# A nanobody against a bacterial phage protein

The target is a phage protein from bacteria, or possibly one domain of it: MRKFRKKPVVIEAVQYTRNGLQAEQAAQWCGGDQTDNGCIIHTLEGDHLANYGDWIIKGVNGEFYPCKPDIFAKTYEDA

The starting nanobody, numbered sequentially rather than by an antibody convention: QVQLVESGGGLVQAGGSLRLSCAASGFTLSGYSTYWYRQAPGKEREWVAAILRGEDSERYADSVKGRFTISRDNAKNTVYLQMNSLKPEDTAVYYCNVKRRSEDYTVEDYWGQGTQVTVSA

Folding the sequences together gives this model.
Amino acid sequence: MRKFRKKPVVIEAVQYTRNGLQAEQAAQWCGGDQTDNGCIIHTLEGDHLANYGDWIIKGVNGEFYPCKPDIFAKTYEDA
Amino acid sequence: QVQLVESGGGLVQAGGSLRLSCAASGFTLSGYSTYWYRQAPGKEREWVAAILRGEDSERYADSVKGRFTISRDNAKNTVYLQMNSLKPEDTAVYYCNVKRRSEDYTVEDYWGQGTQVTVSA
């Protein structure tokens, strides 16, 4: 088994919150849909709910996906 | 040639039930997330329910949880909204909407014409 190190990347992300204007801007940014439960994120392989408090991440290939806040804190830092 | 047609609306007394249908032609519904929205006169359109592409998870607005059920019949290329325990507040035009992120990263977005639901006291 060989070991590898992942190349560092800078991504764009926004936290989905209950602030109405911020939530609307986040949904427009990712092309998602606002619901009572959070924001529906459309991905190539399926659609997922970003709950309130989750981060919406724009990946290096331009695809959007949700990330739990505790995982986001472990994985990302300010660039 | 892509078309969504809602049906099953009508007049019903409070406490009654209706089943709405959203039938698709020109594309396969299972490749899309399907949403139900509704709009009462003088109000903003509001989200009601969704069945999400992929794992087919169902989501409901708080105001309809426990009363409405969304489902999809792939053989008939149709999504249903079963509405039970109807209230006058459910009176609205109900719209079917489908969405999918395509491989060029744009979001496909199609709407039906709507079907009227009227719930009398």
């Amino acid at each position: 088994m060989r070991k590898f190190r992942k190349k560092p990347v800078v991504i764009e992300a926004v936290q989905y919150t209950r602030n109405g204007l911020q939530a609307e801007q986040a949904a427009q940014w990712c092309g998602g849909d606002q619901t009572d439960n959070g924001c529906i994120i459309h991905t190539l392989e399926g659609d997922h709910l970003a709950n309130y408090g989750d981060w919406i991440i724009k990946g290096v290939n331009g695809e959007f996906y949700p990330c739990k806040p505790d995982i986001f804190a472990k994985t990302y830092e300010d660039a | 040639q892509v078309q969504l047609v809602e049906s099953g609306g009508g007049l019903v007394q409070a406490g009654g039930s209706l089943r709405l249908s959203c039938a698709a032609s020109g594309f396969t519904l299972s490749g899309y997330s399907t949403y139900w929205y509704r709009q009462a006169p003088g109000k903003e359109r509001e989200w009601v329910a969704a069945i999400l592409r992929g794992e087919d998870s169902e989501r409901y607005a708080d105001s309809v949880k426990g009363r409405f059920t969304i489902s999809r019949d792939n053989a008939k290329n149709t999504v249903y909204l079963q509405m039970n325990s109807l209230k006058p507040e459910d009176t609205a035009v109900y719209y079917c909407n489908v969405k999918r992120r395509s491989e060029d990263y744009t979001v496909e977005d199609y709407w039906g014409q709507g079907t009227q639901v009227t719930v009398s006291a």

All structures here, and every gain, loss or tie, are computed rather than measured.

## CDR1 and the start of CDR2

The first mutant is G31→D in the nanobody's CDR1, where the glycine has no consistent contact with the target. Computed binding is essentially unchanged. The aspartate finds no partner either, so this position probably lies outside the interface.

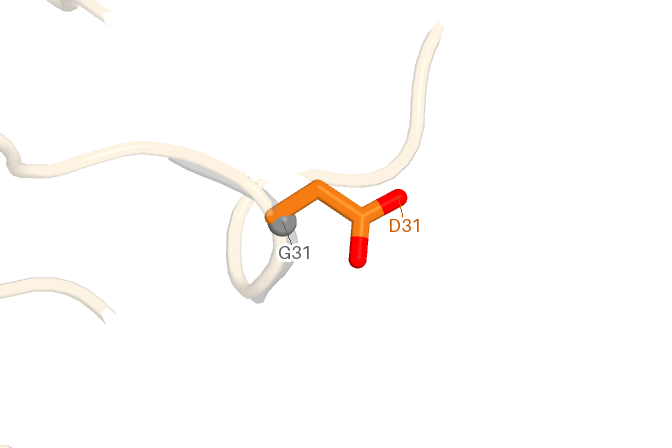
G31→D, with no target residue near enough to draw; close-ups show the old side chain in gray, the new in orange and target residues in blue. Dashes in these pictures mark polar contacts in a single prediction; the discussion ignores those that don't recur across predictions.

T34→M changes another CDR1 residue with no steady hold on the target. This mutant is far inferior by the score, and its placement becomes uncertain. Contacts do not explain the loss, though methionine may be too bulky for a position that supports the nanobody's own fold.

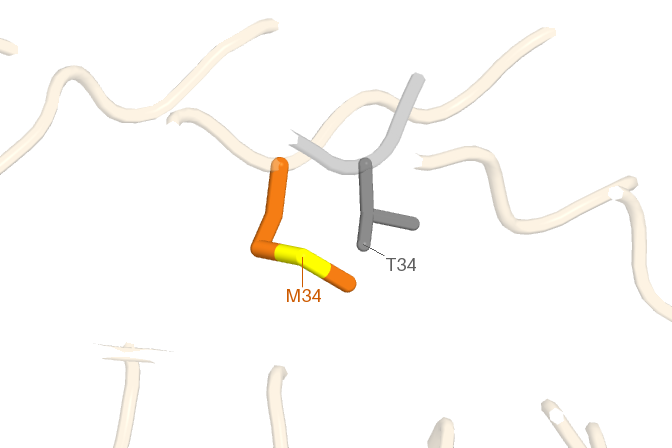
T34→M, with no target residue close enough to show.

In CDR2, L52 rests against the target's I40 and D47. With L52→Q, computed binding drops sharply and no reliable complex emerges. A polar amide is presumably a poor replacement for leucine beside the hydrophobic I40.

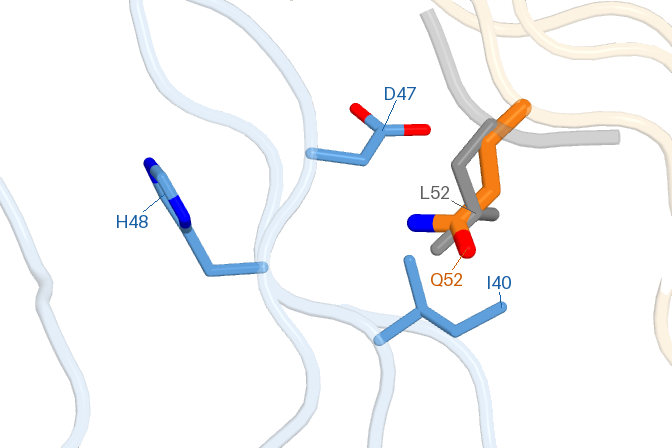
L52→Q, with target residues I40, D47 and H48.

Y35→L replaces a CDR1 tyrosine that hydrogen-bonds to the target's D33 and lies against D33, I40 and H42. The mutant is superior by the score and becomes the reference. Leucine keeps only the D33 contact, but the nanobody's Y37 now supplies a hydrogen bond to that aspartate, and its R101 reaches the target's L44. The salt bridge from nanobody R53 to target D47 is lost. A smaller nonpolar side chain may let the surfaces settle together more comfortably.

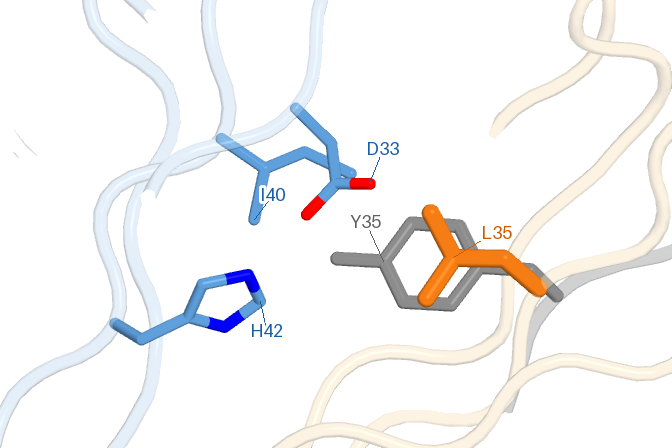
Y35→L, with target residues D33, I40 and H42.

## The CDR3 edge

V107→I, made on the new reference, adds one carbon to a CDR3 valine that touches the target's G31. The two designs score about evenly. Isoleucine keeps that contact and extends to the target's H42, so there seems to be room for it, but little reward.

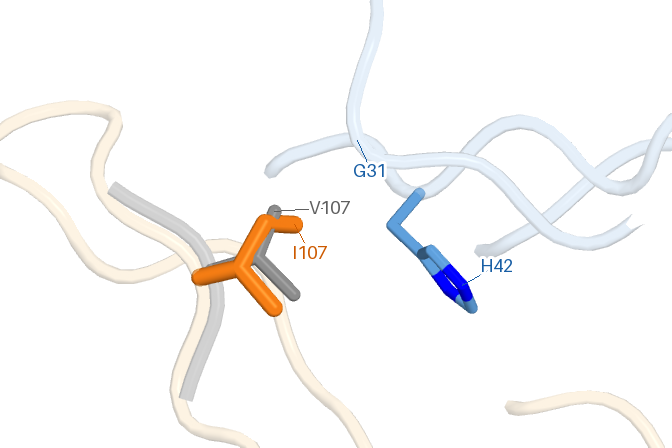
V107→I, with target residues G31 and H42.

The nanobody's Y105 lies across the target's L44, N61, G62 and E63, and Y105→F removes its hydroxyl. Computed binding holds steady. Phenylalanine covers the same residues, suggesting that the hydroxyl contributes little.

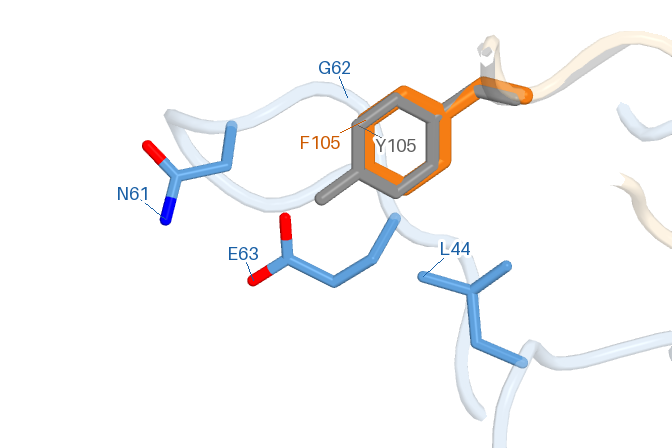
Y105→F, with target residues L44, N61, G62 and E63.

## Around the target's H42 to D47 segment

R53 in CDR2 hydrogen-bonds to the backbone of the target's T43 and L44, leans on G46 and D47, and makes a backbone-to-backbone hydrogen bond with D47. R53→K is inferior by the score. Lysine trades all of this for a hydrogen bond to the target's E45 backbone, while the nanobody's S33 and L35 gain contacts and its D62 loses one with target D36. Since the charge is preserved, what is missing is probably the guanidinium group, which can donate to several carbonyls at once.

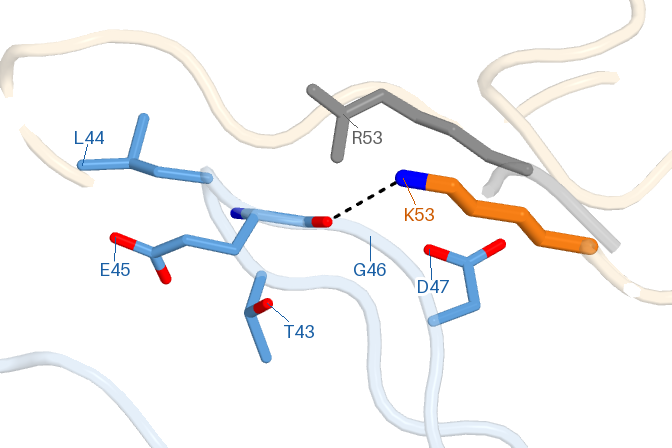
R53→K, with the target segment from T43 to D47.

S33→N enlarges the CDR1 serine that hydrogen-bonds to the target's D47. Computed binding falls steeply, and the nanobody cannot be placed with confidence. Asparagine can also donate hydrogen bonds, so the likelier problem is size or geometry.

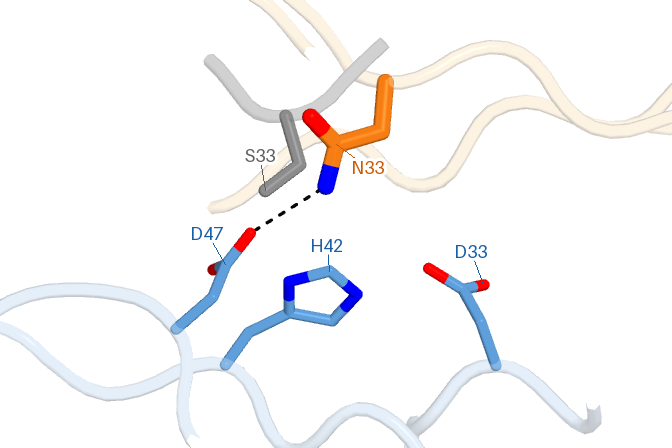
S33→N, with target residues D33, H42 and D47.

E103→Q neutralizes a CDR3 glutamate that only grazes the target's L44. The score hardly moves. Glutamine grazes L44 in the same way, and nanobody D62 loses its packing with target D36. The negative charge at 103 appears dispensable.

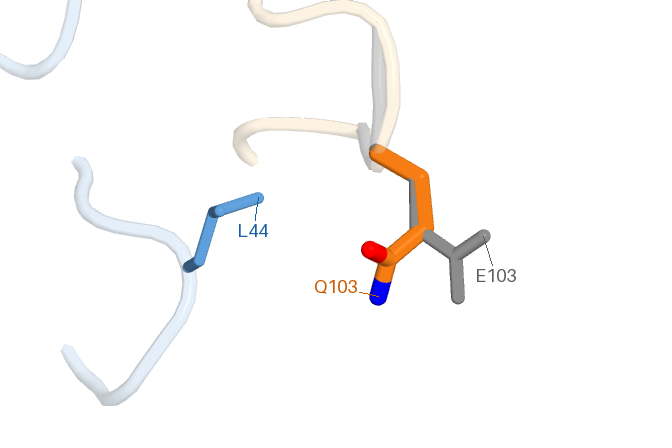
E103→Q, with target residue L44.

R53→V puts a short, branched side chain in place of the arginine spanning the target's T43, L44, G46 and D47. Computed binding goes down. Only a backbone hydrogen bond to D47 survives, as one might expect of a side chain with neither reach nor donors.

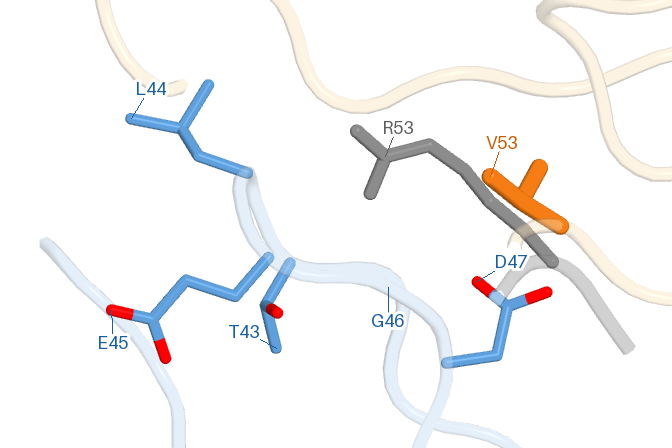
R53→V, with the target segment from T43 to D47.

V107→K introduces a charge where the nanobody's valine meets the target's G31. By the score it is much inferior, with no trustworthy binding arrangement. Given that isoleucine is tolerated, the site seems to suit compact nonpolar groups better than a long, charged one.

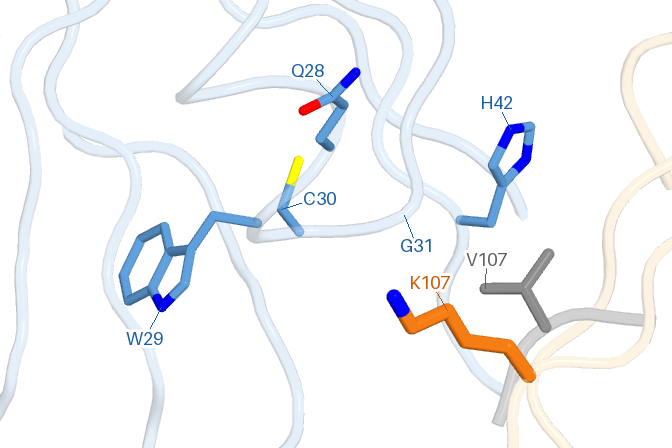
V107→K, with target residues Q28, W29, C30, G31 and H42.

E103→D shortens the CDR3 glutamate that brushes the target's L44. Here computed binding goes down a long way. Aspartate still brushes L44, and the lost contact between nanobody D62 and target D36 is also lost with glutamine, so contacts offer no explanation. Perhaps the shorter side chain disturbs the conformation of CDR3.

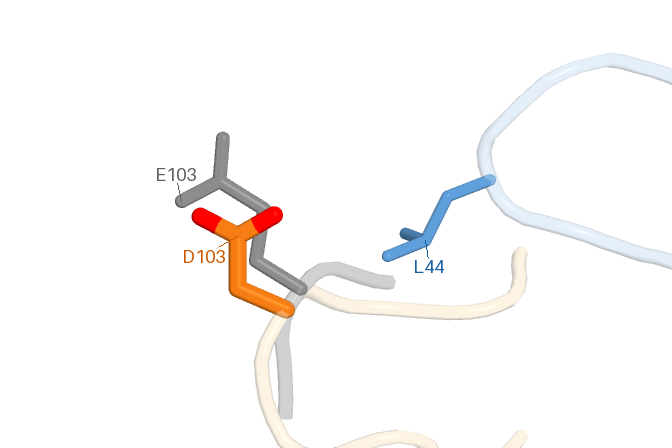
E103→D, with target residue L44.

R53→D reverses the charge of the nanobody residue that grips the target's backbone at T43, L44 and D47. The result is inferior by the score. Aspartate makes no lasting target contact, and new ones from the nanobody's S33 and L35 do not compensate. A carboxylate cannot donate to carbonyls, and may also be repelled by the target's D47.

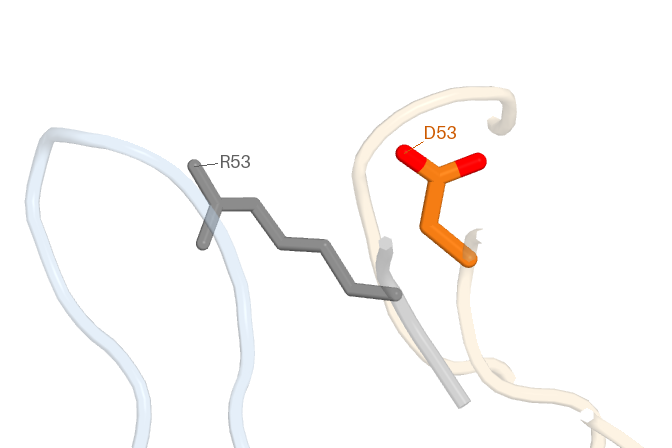
R53→D, with the old binder laid onto the new pose and no target residue near enough to draw.

R53→H sets an imidazole where the arginine runs along the target's T43, L44, G46 and D47. Computed binding declines. Histidine touches only G46, although the nanobody's S33, L35 and R59 pick up contacts. Like lysine, valine and aspartate, it fails to bond to the target's T43 and L44 backbone, which is plausibly their shared weakness.

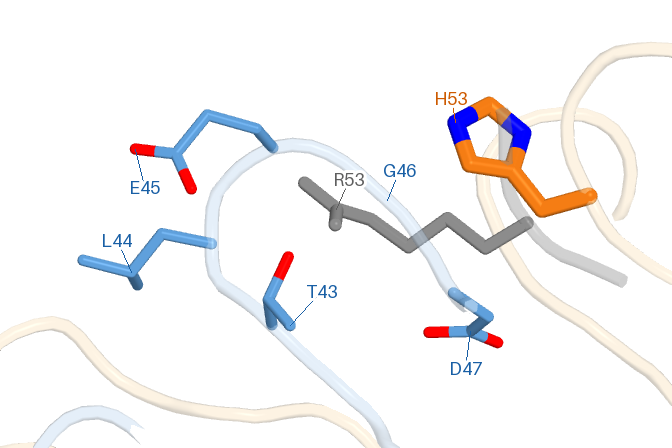
R53→H, with the target segment from T43 to D47.

In CDR3, R101 hydrogen-bonds to the backbone of the target's C30 and H42 and sits against H42, T43, L44 and F64. The R101→K mutant is markedly inferior by the score. Lysine still touches H42, T43 and L44 but loses F64 and both backbone bonds, and nanobody Y105 slips off target G62. Again, a single amine apparently cannot bridge backbone groups as arginine does.

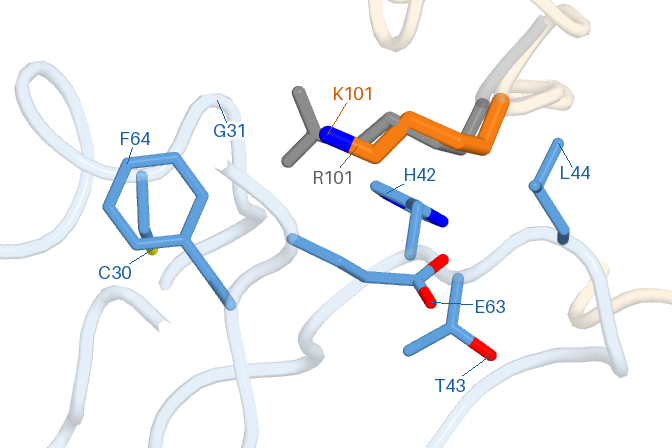
R101→K, with target residues including C30, H42, T43, L44 and F64.

## The I40 and L49 surface and the N61 loop

R59→H changes a CDR2 arginine that only just reaches the target's L49. Computed binding goes up, and this mutant becomes the reference, retaining L35. Histidine settles against L49, while the nanobody's L35 gains the target's I40 and its L52 gains H48. A compact, largely neutral ring probably suits a leucine neighbor better than a long, charged chain does.

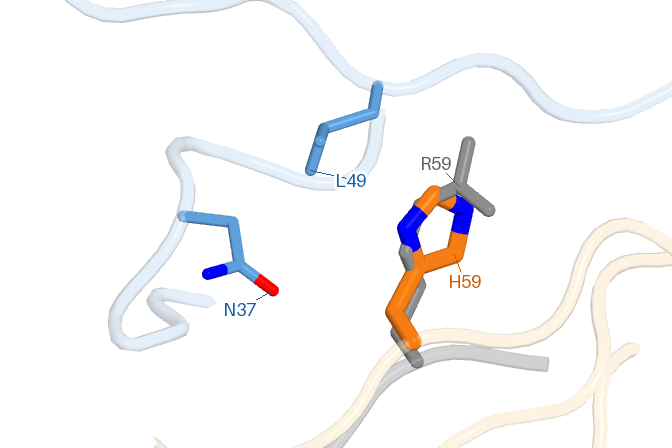
R59→H, with target residues N37 and L49.

The nanobody's L35 now touches the target's D33 and I40. L35→K proves far inferior by the score. Lysine keeps both contacts and even forms a salt bridge with D33; nanobody K99 gains a hydrogen bond to the target's G32 backbone, while R101 loses target L44. The cost of burying a charge beside I40, near K99, which already pairs with D33, may outweigh the new bonds.

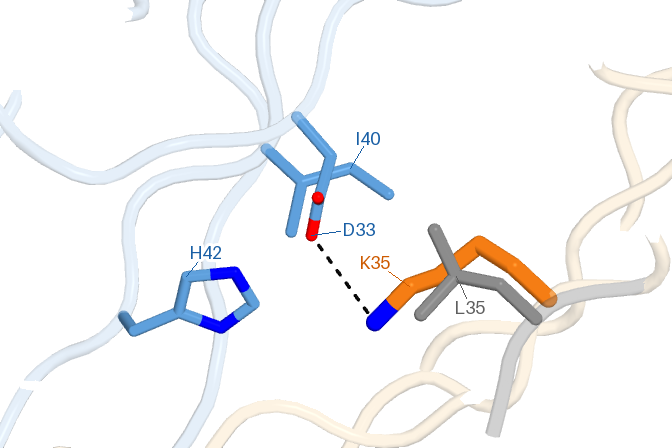
L35→K, with target residues D33, I40 and H42.

Y105→R replaces the CDR3 tyrosine, which in this reference contacts the target's L44 and N61. Computed binding stays about level. Arginine gives up L44 but keeps N61 and hydrogen-bonds to its backbone, apparently an even exchange at a permissive position.

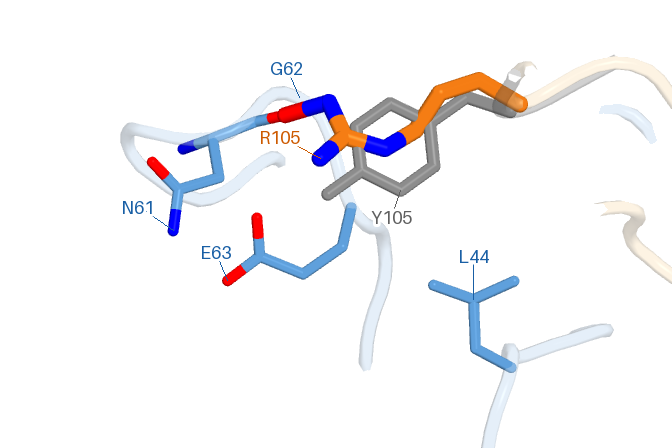
Y105→R, with target residues L44, N61, G62 and E63.

## The complete interface

The best design carries Y35→L and R59→H. It is far superior to the start by the score, though its modelled interface is only moderately confident.

Its sequence is: QVQLVESGGGLVQAGGSLRLSCAASGFTLSGYSTLWYRQAPGKEREWVAAILRGEDSEHYADSVKGRFTISRDNAKNTVYLQMNSLKPEDTAVYYCNVKRRSEDYTVEDYWGQGTQVTVSA

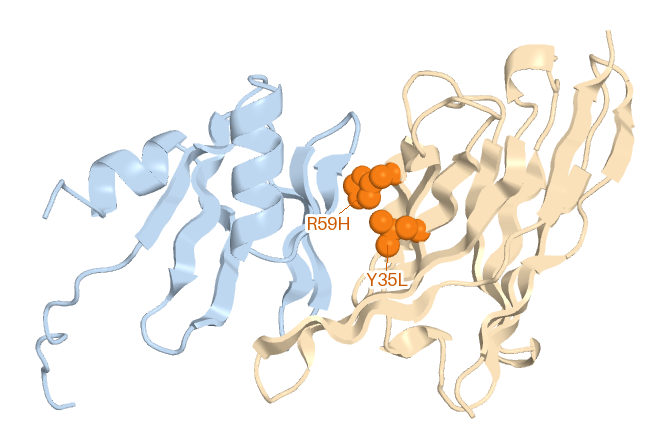
The final complex, with the target pale blue, the nanobody pale orange, and the side chains from Y35→L and R59→H as orange spheres.

The predictions favor arginine at nanobody positions 53 and 101, both hydrogen-bonding to the target's backbone, the first at T43 and L44 and the second at C30 and H42. They also favor a small serine at 33 facing target D47, leucines at 35 and 52 against target I40, and histidine at 59 against target L49. The nanobody's W47, K99 and D62 contact the target's D33 to D36 stretch, among other sites, but their importance is untested.

There is more latitude at the nanobody's edges: glycine or aspartate at 31, glutamate or glutamine at 103, tyrosine, phenylalanine or arginine at 105, and valine or isoleucine at 107. The predictions argue against lysine at 35 or 107, glutamine at 52, enlarging S33 or T34, aspartate at 103, and replacing either backbone-binding arginine, even with lysine.